# Editing a minibinder against a bacterial NlpC/P60 domain-containing protein

The surface this binder covers is made mostly of loops, where prolines and valines lie beside charged side chains, several of them arginines. It belongs to a bacterial NlpC/P60 domain-containing protein, of which the sequence below may be a single domain. The binder is a helical protein of 66 residues. Every structure and binding outcome here is a computed prediction, not a measurement.

Target sequence: MDDVFRTYLDPAFRYEWSRGPARVASRAEALRGGLNCVALAHLVLQDLFGHRLPASLRSLEMFRDRAHFEPVPAQARPRAGDLVWFGVADPPVPPEEFVPRYRDGELLNFRDFAVNHVAIHTGDRVGDDFLLLHASSTEGTNALWPLRRFADYPRYARTYGIRRLRAPLRRHER

Starting binder: RTLEEALEIAKKNPKAKKFFKYHLSMFKNDVEELKFSGKFTKEELQKAFDRFIEDFFDSVDVYVFR

A model of the two together, with the target as the first chain:
């Protein structure tokens, strides 16, 4: 497991839903005020690959983004830094039919977007499963979970896709 | 807009009923998170309930009444 992942396992990290990439720009800021799952993904990718994603890329924008990310087929070999997107198994509207409603730049109806959580492949395994880093509201801090554990939680029960930072943007891959 | 209005819409419209059930489950999750975090107060519970009602109507305005 790359040392970057270990630096995000400090027990002082707290889960804070409202602290996304617009409010958290560094590991130090995350330690002081907490972070959410999207902010953690931004910070980990910056530390692994040297690429700072635009702060406007939140869950909806990142999951749909094709400028910075490519989709990874479910059967492909995972790589450290691959983003796994989770959500509810039976959403009221499919994610491809979601219609965003904004007020003053804020996404009001984000809960109708089925894809609600992201974890990062560490590149390591636990037994015959993959080991993922995520900011966990369940644990109140950052945690390493086996991929299969996410399905035990109704709001993470479905994997909606895997995303990989495009090769030109991975300039500092270790 | 009120819980009574939401219930009337959900009763009459199967698609709206699906959104009502969905947002009710989100409200239940919000309440569990308040209990877990030690923030289970009358004020926080009222905010979670108001959010449930607002979210329901935002959904029906987009997907049912549009």
């Amino acid at each position: 497991m790359d040392d970057v992942f270990r630096t995000y396992l400090d027990p002082a990290f707290r889960y804070e839903w409202s602290r996304g990439p617009a409010r958290v720009a560094s590991r130090a800021e995350a330690l002081r005020g907490g972070l959410n799952c999207v902010a953690l993904a931004h910070l980990v990718l910056q530390d692994l690959f040297g690429h700072r994603l635009p702060a406007s890329l939140r869950s909806l924008e990142m999951f749909r983004d094709r400028a910075h990310f490519e989709p990874v087929p479910a059967q492909a070999r995972p790589r450290a830094g691959d983003l796994v997107w989770f959500g509810v198994a039976d959403p009221p509207v499919p994610p491809e039919e979601f219609v965003p409603r904004y007020r003053d730049g804020e996404l009001l109806n984000f809960r109708d977007f089925a894809v609600n959580h992201v974890a990062i492949h560490t590149g390591d395994r636990v037994g015959d499963d993959f080991l993922l880093l995520h900011a966990s509201s369940t644990e109140g801090t950052n945690a390493l979970w086996p991929l299969r554990r996410f399905a035990d939680y109704p709001r993470y029960a479905r994997t909606y896709g895997i995303r990989r930072l495009r090769a030109p943007l991975r300039r500092h891959e270790r | 807009r009120t819980l009574e209005e939401a219930l009337e819409i959900a009763k009459k419209n199967p698609k709206a009923k699906k959104f009502f059930k969905y947002h009710l489950s989100m409200f239940k999750n919000d309440v569990e998170e308040l209990k877990f975090s030690g923030k289970f107060t009358k004020e926080e519970l009222q905010k979670a309930f108001d959010r449930f009602i607002e979210d329901f109507f935002d959904s029906v305005d987009v997907y049912v009444f549009r």

On the binder's second helix, Lys18, Phe19 and Tyr22 gather around target Pro92, Met26 and Asp30 meet target Arg111, and Glu33 pairs with target Arg155. On the third helix, Asp58 pairs with target Arg101, while Val62 and Tyr63 cover target Val99.

Each candidate is made from the baseline, the best design so far, and compared with it. Edits always name binder residues and carry forward only when the candidate becomes the new baseline.

## Candidate 1: p.Arg51Asp + p.Val62Tyr

Both edits fall in the third helix. Arg51 rests against target Phe110 and Arg111, bringing two positive charges close together, and Val62 contacts target Val99 and Arg101. The candidate underperforms the baseline in silico, and its placement on the target is uncertain. Reversing the charge could relieve repulsion, but may also sacrifice packing. Its effect cannot be separated from that of the bulkier tyrosine.

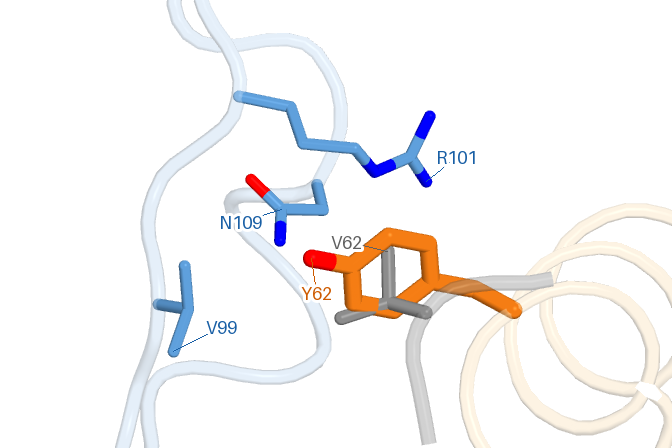
The p.Val62Tyr edit, with the old side chain in gray, the new one in orange, and target Val99, Arg101 and Asn109 in blue. These views use one predicted model apiece and draw its polar contacts as dashes; some don't hold up in repeat predictions, and the text doesn't count them.

## Candidate 2: p.Lys42Pro

Lys42, early in the binder's third helix, has no consistent contact with the target. In silico, the candidate roughly matches the baseline, which stays in place. Proline also finds no partner. It often disrupts helices, but is probably tolerated here because a helix's first turn does not need the backbone NH that proline lacks.

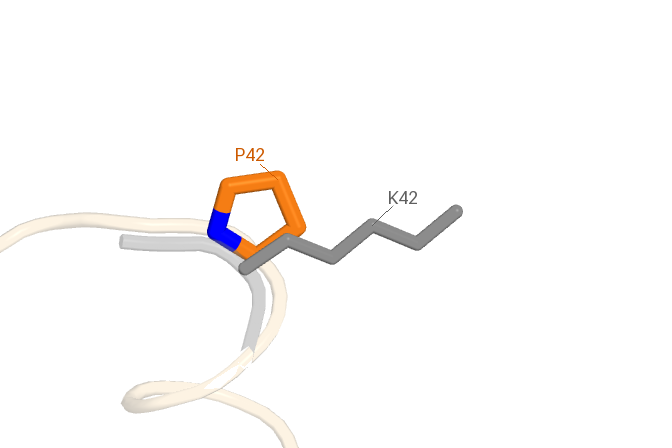
The p.Lys42Pro edit, with no target residue near enough to draw.

## Candidate 3: p.Glu33Tyr

Glu33 on the second helix forms a salt bridge with target Arg155. With tyrosine there, the design underperforms in silico and has no reliable bound arrangement. An aromatic ring can stack against arginine, but here it seems a poor substitute for a negative charge.

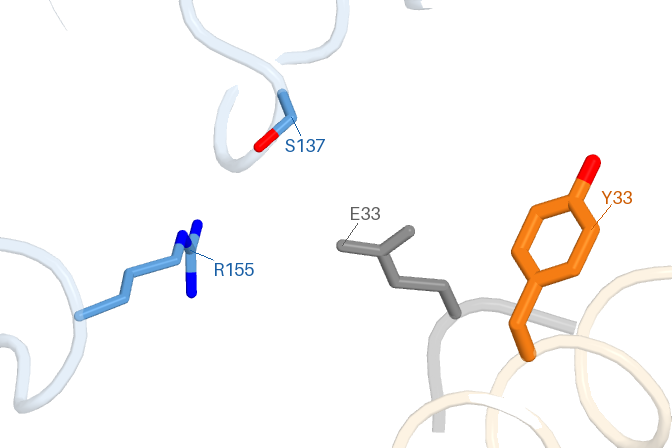
The p.Glu33Tyr edit beside target Ser137 and Arg155.

## Candidate 4: p.Tyr22Met

The binder's Tyr22 lies against target Pro92 and Arg111 and hydrogen-bonds to the backbone of that arginine. Methionine underperforms by a wide margin in silico, leaving the binder's position unresolved. The likely cost is twofold: this flexible side chain offers neither a flat ring for the proline nor a hydrogen-bond donor for the backbone.

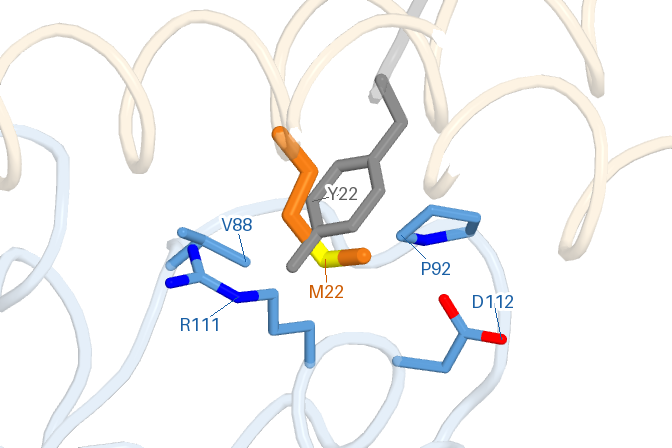
The p.Tyr22Met edit among target Val88, Pro92, Arg111 and Asp112.

## Candidate 5: p.Phe19Leu + p.Val62Glu

Phe19 on the second helix touches target Pro92, and Val62 on the third touches target Val99 and Arg101. Together the edits underperform severely in silico, and no dependable contacts can be read. One removes an aromatic ring and the other puts charge at a packing site, so either or both could be responsible.

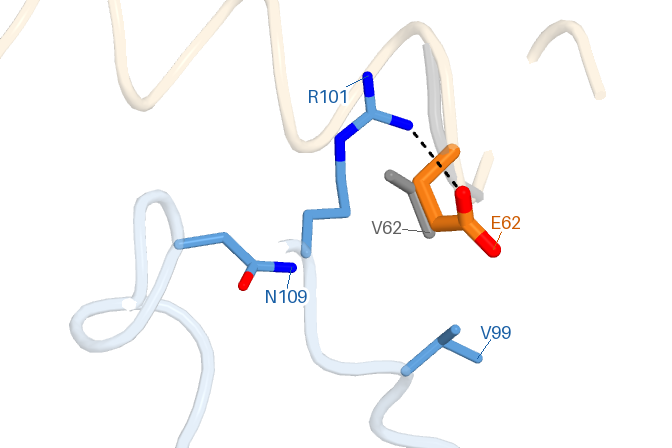
The p.Val62Glu edit near target Val99, Arg101 and Asn109.

## Candidate 6: p.Glu33Asn

A shorter, neutral amide replaces Glu33, the binder's salt-bridge partner for target Arg155. This candidate underperforms in silico, with no well-defined complex. Since tyrosine and asparagine differ so much in shape, the simplest inference is that both suffer from losing the carboxylate.

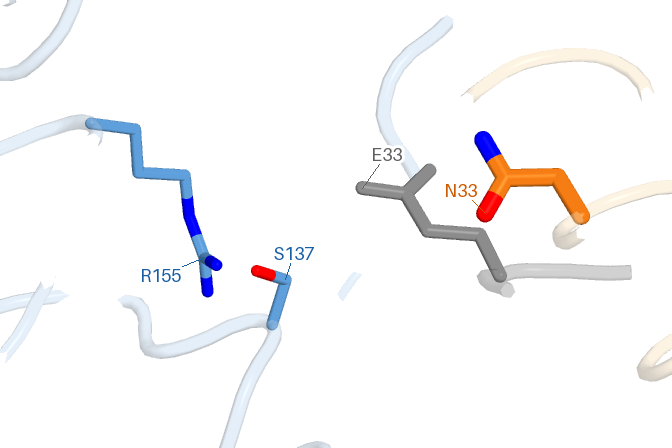
The p.Glu33Asn edit with target Ser137 and Arg155.

## Candidate 7: p.Asn29Gln

Asn29 sits on the second helix without a regular target partner. Glutamine outperforms it in silico, and p.Asn29Gln enters the baseline. The new side chain just grazes target Arg155. Its extra methylene may bring the amide within reach, although so light a contact is only a partial explanation.

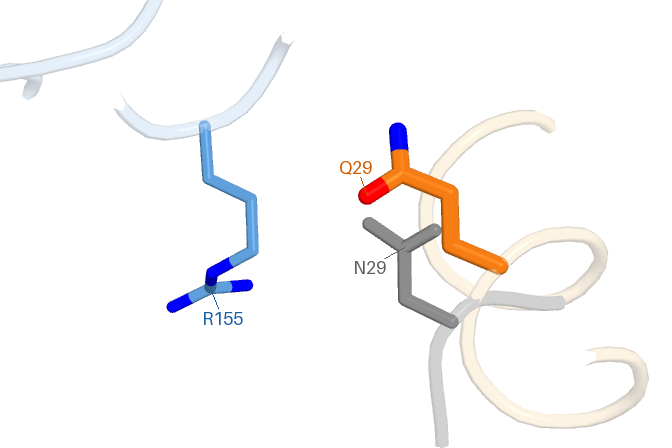
The p.Asn29Gln edit next to target Arg155.

## Candidate 8: p.Asp61Ser

In this baseline, Asp61 on the third helix makes a salt bridge with target Arg101. The serine version underperforms in silico. Ser61 only brushes the arginine, while new contacts appear between binder Phe36 and target Thr138 and between binder Tyr63 and target Asp112. These apparently do not repay the lost charge pair.

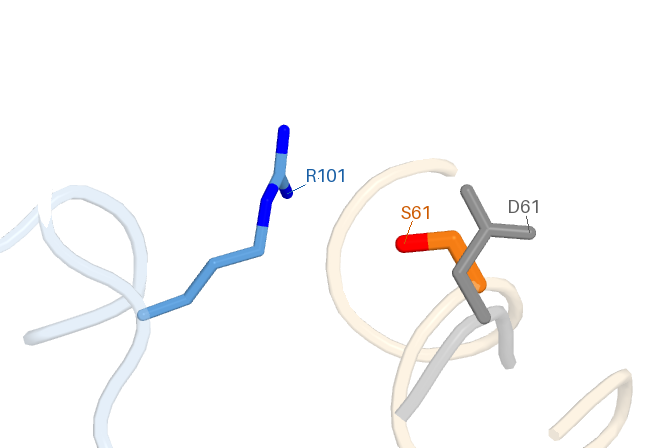
The p.Asp61Ser edit beside target Arg101.

## Candidate 9: p.Lys42Pro

Proline again replaces binder Lys42, which still has no lasting target contact, this time with Gln29 present. The two designs perform about equally in silico, and the edit is not kept. Pro42 stays clear of the target, consistent with a position that contributes little to the interface.

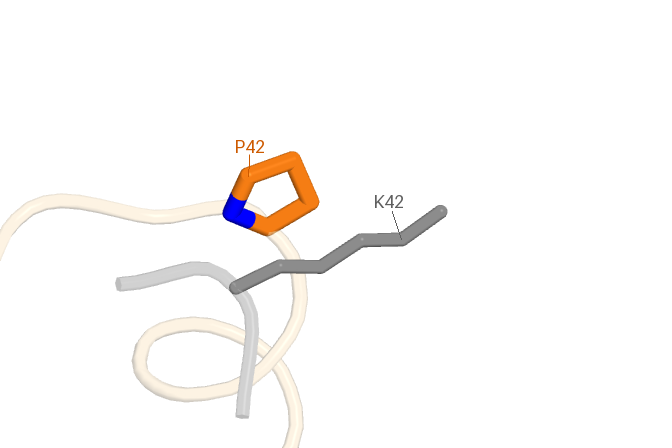
The p.Lys42Pro edit, too far from the target for any of its residues to appear.

## Candidate 10: p.Lys28Glu + p.Val62Tyr

Lys28 on the second helix has no stable target partner, whereas binder Val62 sits against target Val99 and Arg101. In silico, the pair greatly underperforms the baseline.

Glu28 remains unengaged, and Tyr62 keeps only the arginine contact. Binder Asp61 loses its salt bridge to target Arg101, and binder Tyr63 its hydrogen bond to the target's Val99 backbone. Binder Phe19 trades target Asp112 for Val93, while binder Glu33 and Lys39 gain target Ser137 and Glu16, respectively. The large ring may shift the whole binder, though neither edit is tested alone.

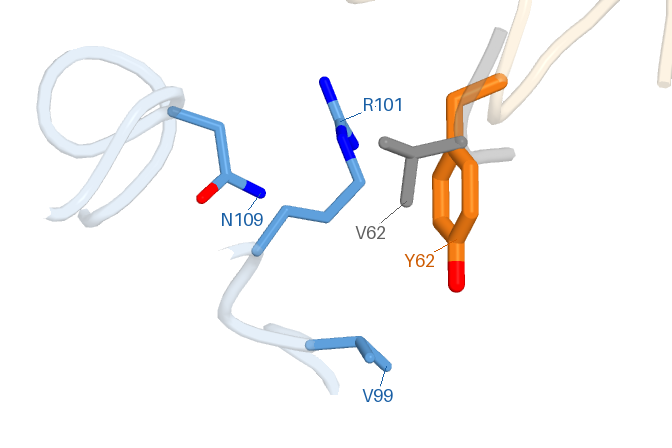
The p.Val62Tyr edit facing target Val99, Arg101 and Asn109.

## Candidate 11: p.Tyr22Glu + p.Met26Phe

These positions lie a turn apart on the second helix. Tyr22 touches target Pro92 and hydrogen-bonds to the backbone of target Arg111, the residue that binder Met26 leans on. The candidate underperforms heavily in silico and cannot be placed with confidence. Losing the tyrosine is a plausible cause, given p.Tyr22Met, but the phenylalanine's own effect is unknown.

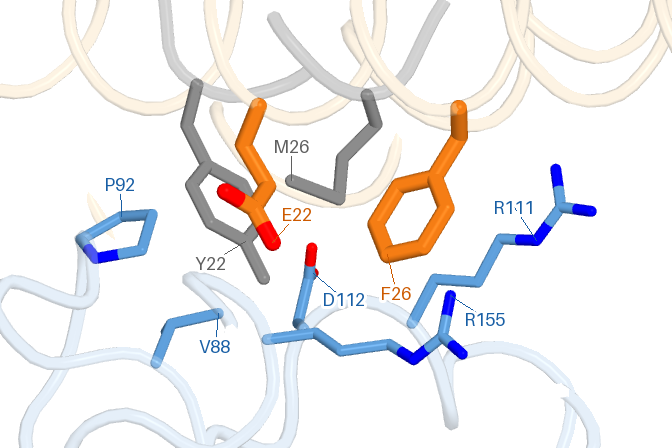
The edits p.Tyr22Glu + p.Met26Phe with target Val88, Pro92, Arg111, Asp112 and Arg155.

## Candidate 12: p.Tyr22Arg

Arginine replaces binder Tyr22, which contacts target Pro92 and the backbone of target Arg111. It underperforms sharply in silico, and no trustworthy arrangement emerges. Arginine can donate hydrogen bonds, so that ability alone appears insufficient. It lacks an aromatic ring and would also bring positive charge near the target's arginine.

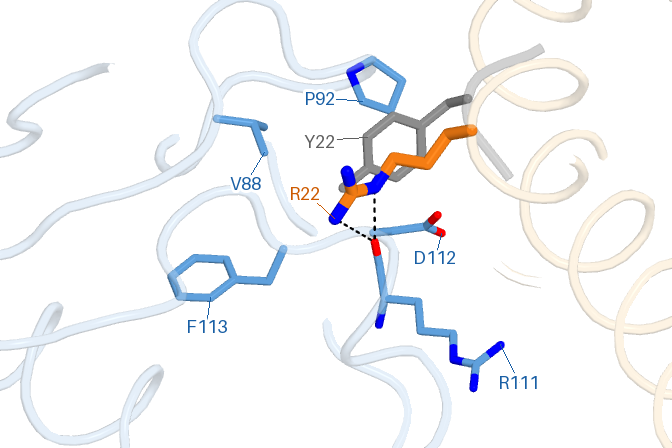
The p.Tyr22Arg edit amid target Val88, Pro92, Arg111, Asp112 and Phe113.

## Candidate 13: p.Phe19Tyr

The baseline's Phe19 nestles against target Pro92 and Asp112, and the edit adds a hydroxyl to its ring. The design underperforms by a large margin in silico, with its bound position in doubt. The site may have no room for the extra oxygen, or may bury it without a suitable hydrogen bond.

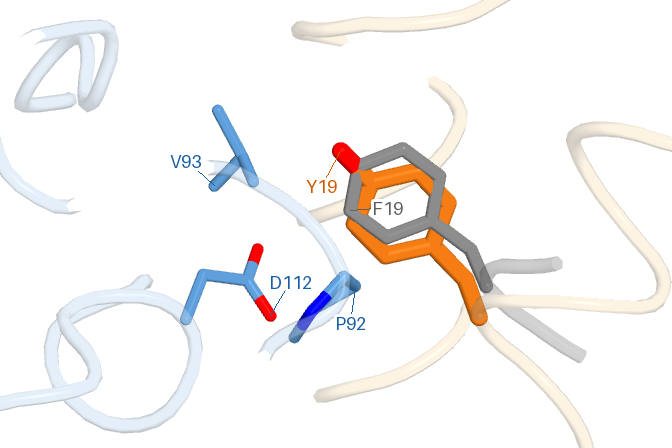
The p.Phe19Tyr edit near target Pro92, Val93 and Asp112.

## Candidate 14: p.Tyr22His + p.Lys28Glu

Binder Tyr22 meets target Pro92 and bonds to the target's Arg111 backbone, while binder Lys28 has no persistent contact. This combination underperforms in silico, though less steeply than the other candidates altering Tyr22. His22 preserves both interactions and adds target Val88, and Glu28 finds no partner. An aromatic ring with a donor may partly stand in for tyrosine. The contacts do not explain the remaining deficit, which could come from either edit.

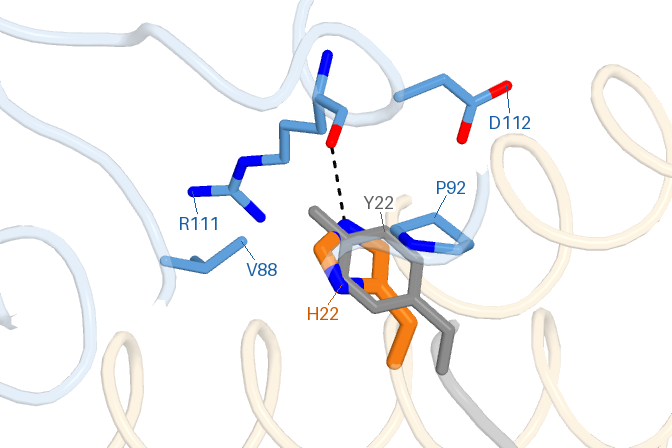
The p.Tyr22His edit with target Val88, Pro92, Arg111 and Asp112.

## Candidate 15: p.Lys15Leu + p.Met26Trp

On the second helix, Lys15 has no regular target contact and Met26 lies against target Arg111. The candidate outperforms the baseline in silico, so both edits join p.Asn29Gln. Leu15 lightly touches target Pro92 and Val93, Trp26 retains the arginine contact, and binder Phe19 gains target Val93. A broad indole suits arginine's flat, charged end, and leucine suits a nonpolar loop. Either may help, and this comparison cannot divide the credit.

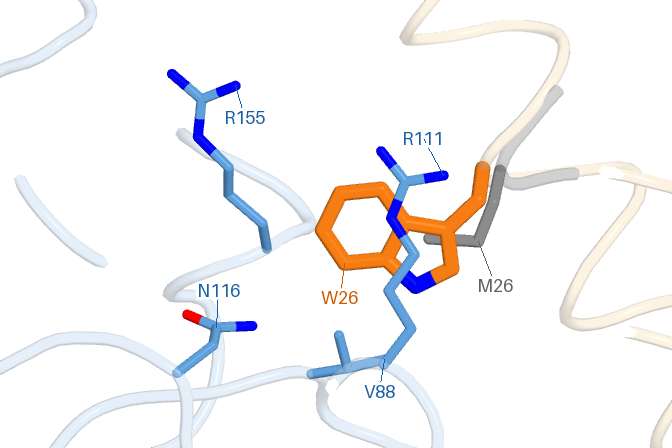
The p.Met26Trp edit among target Val88, Arg111, Asn116 and Arg155.

## Candidate 16: p.Leu15Val

The binder's new Leu15 skims target Pro92 and Val93. Shortening it to valine leaves performance about level in silico, and leucine stays. Val15 makes no sustained contact, suggesting that those light touches matter little. This points toward Trp26 as the source of the previous gain, although removing Lys15 could also have helped.

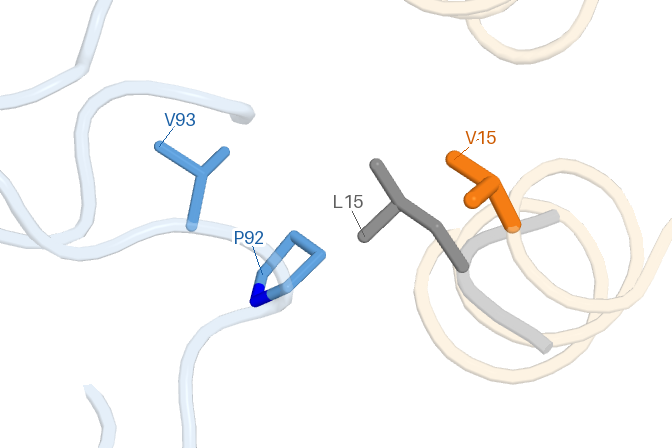
The p.Leu15Val edit beside target Pro92 and Val93.

## Candidate 17: p.Val62Met

Binder Val62, in contact with target Val99 and Arg101, becomes a longer nonpolar residue. In silico, methionine underperforms. It keeps both partners, but binder Tyr63 loses its packing against target Val99, and binder Phe19 its contact with target Asp112. The added length probably disturbs how the rest of the binder sits.

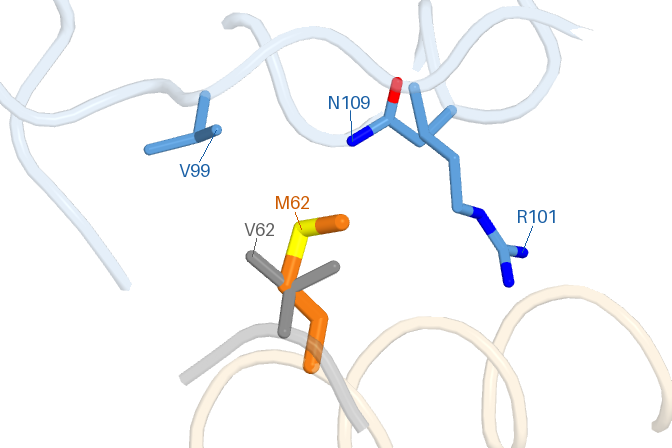
The p.Val62Met edit with target Val99, Arg101 and Asn109.

## Candidate 18: p.Val62Glu

Glutamate, now as a lone edit, replaces binder Val62 beside target Val99 and Arg101. The result underperforms the baseline drastically in silico. Glu62 still touches the valine, but loses the arginine contact and forms no salt bridge. A nearby opposite charge does not guarantee pairing, and all the variants here fit a preference for a compact, nonpolar side chain.

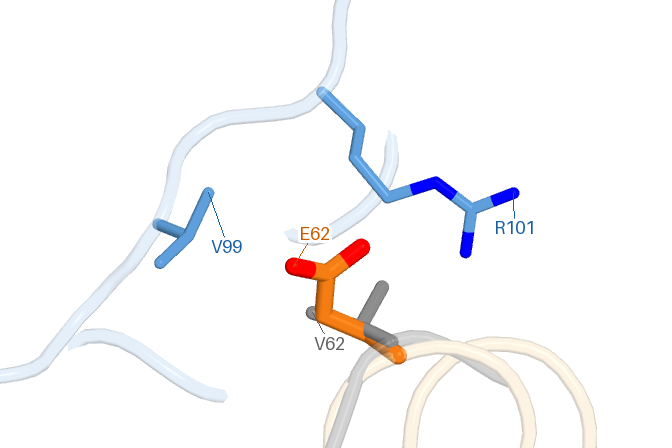
The p.Val62Glu edit next to target Val99 and Arg101.

## Candidate 19: p.Asp58Ile

Asp58 on the third helix forms a salt bridge with target Arg101. Isoleucine outperforms it in silico and is carried forward. Ile58 fits against target Arg101, Leu108 and Asn109. Elsewhere, binder Trp26 gains target Asn116, and binder Glu33 hydrogen-bonds to target Ser137. Broader nonpolar packing seems to be worth more at this position than the charge pair.

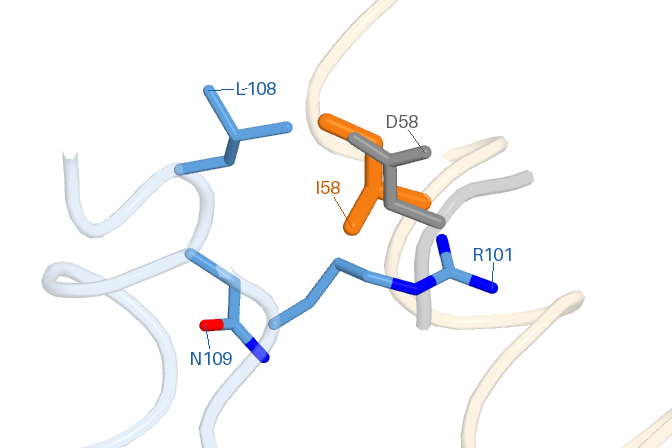
The p.Asp58Ile edit among target Arg101, Leu108 and Asn109.

## The final design: p.Lys15Leu + p.Met26Trp + p.Asn29Gln + p.Asp58Ile

Candidate 19 is the best design overall. It far outperforms the starting binder in silico, and its interface is predicted with confidence.

Final binder: RTLEEALEIAKKNPLAKKFFKYHLSWFKQDVEELKFSGKFTKEELQKAFDRFIEDFFISVDVYVFR

In this complex, binder Trp26 contacts target Arg111, Asn116 and Arg155. Binder Gln29 now rests against target Pro154 and Arg155 and hydrogen-bonds to the latter.

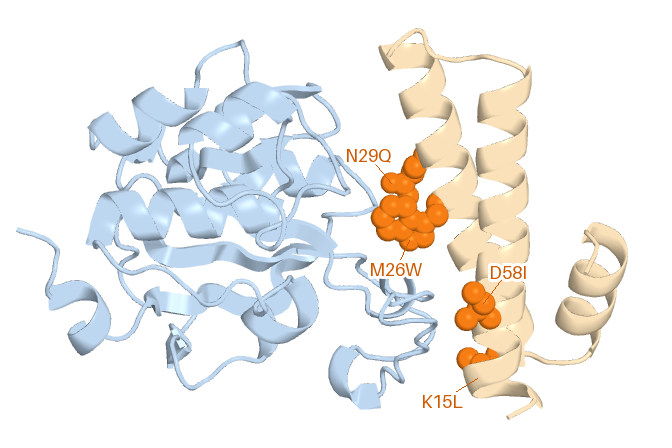
The whole final complex, with the target in pale blue, the binder in pale orange, and side chains that differ from the start as orange spheres.

## What this target wants from a binder

Around target Pro92 and Arg111, the predictions favor an aromatic face on the binder's second helix: phenylalanine at 19, tyrosine at 22 for its ring and hydrogen bond, and probably tryptophan at 26. Toward target Arg155, they favor glutamine at 29 and a negatively charged glutamate at 33.

Near target Arg101, the predicted preference depends on the exact binder position: nonpolar isoleucine at 58, acidic aspartate at 61 and small valine at 62. The modelled interface also includes hydrogen bonds from binder His23 and Ser59 to target Asp112, a salt bridge from binder Asp30 to target Arg111, and binder Tyr63 against target Val93 and Val99, though no edit tests these residues.

The predictions argue against replacing the binder's Tyr22, adding a hydroxyl at 19, neutralizing 33 or 61, or putting bulk or charge at 62. They leave more freedom where contact is light or absent, accepting leucine or valine at 15 and lysine or proline at 42.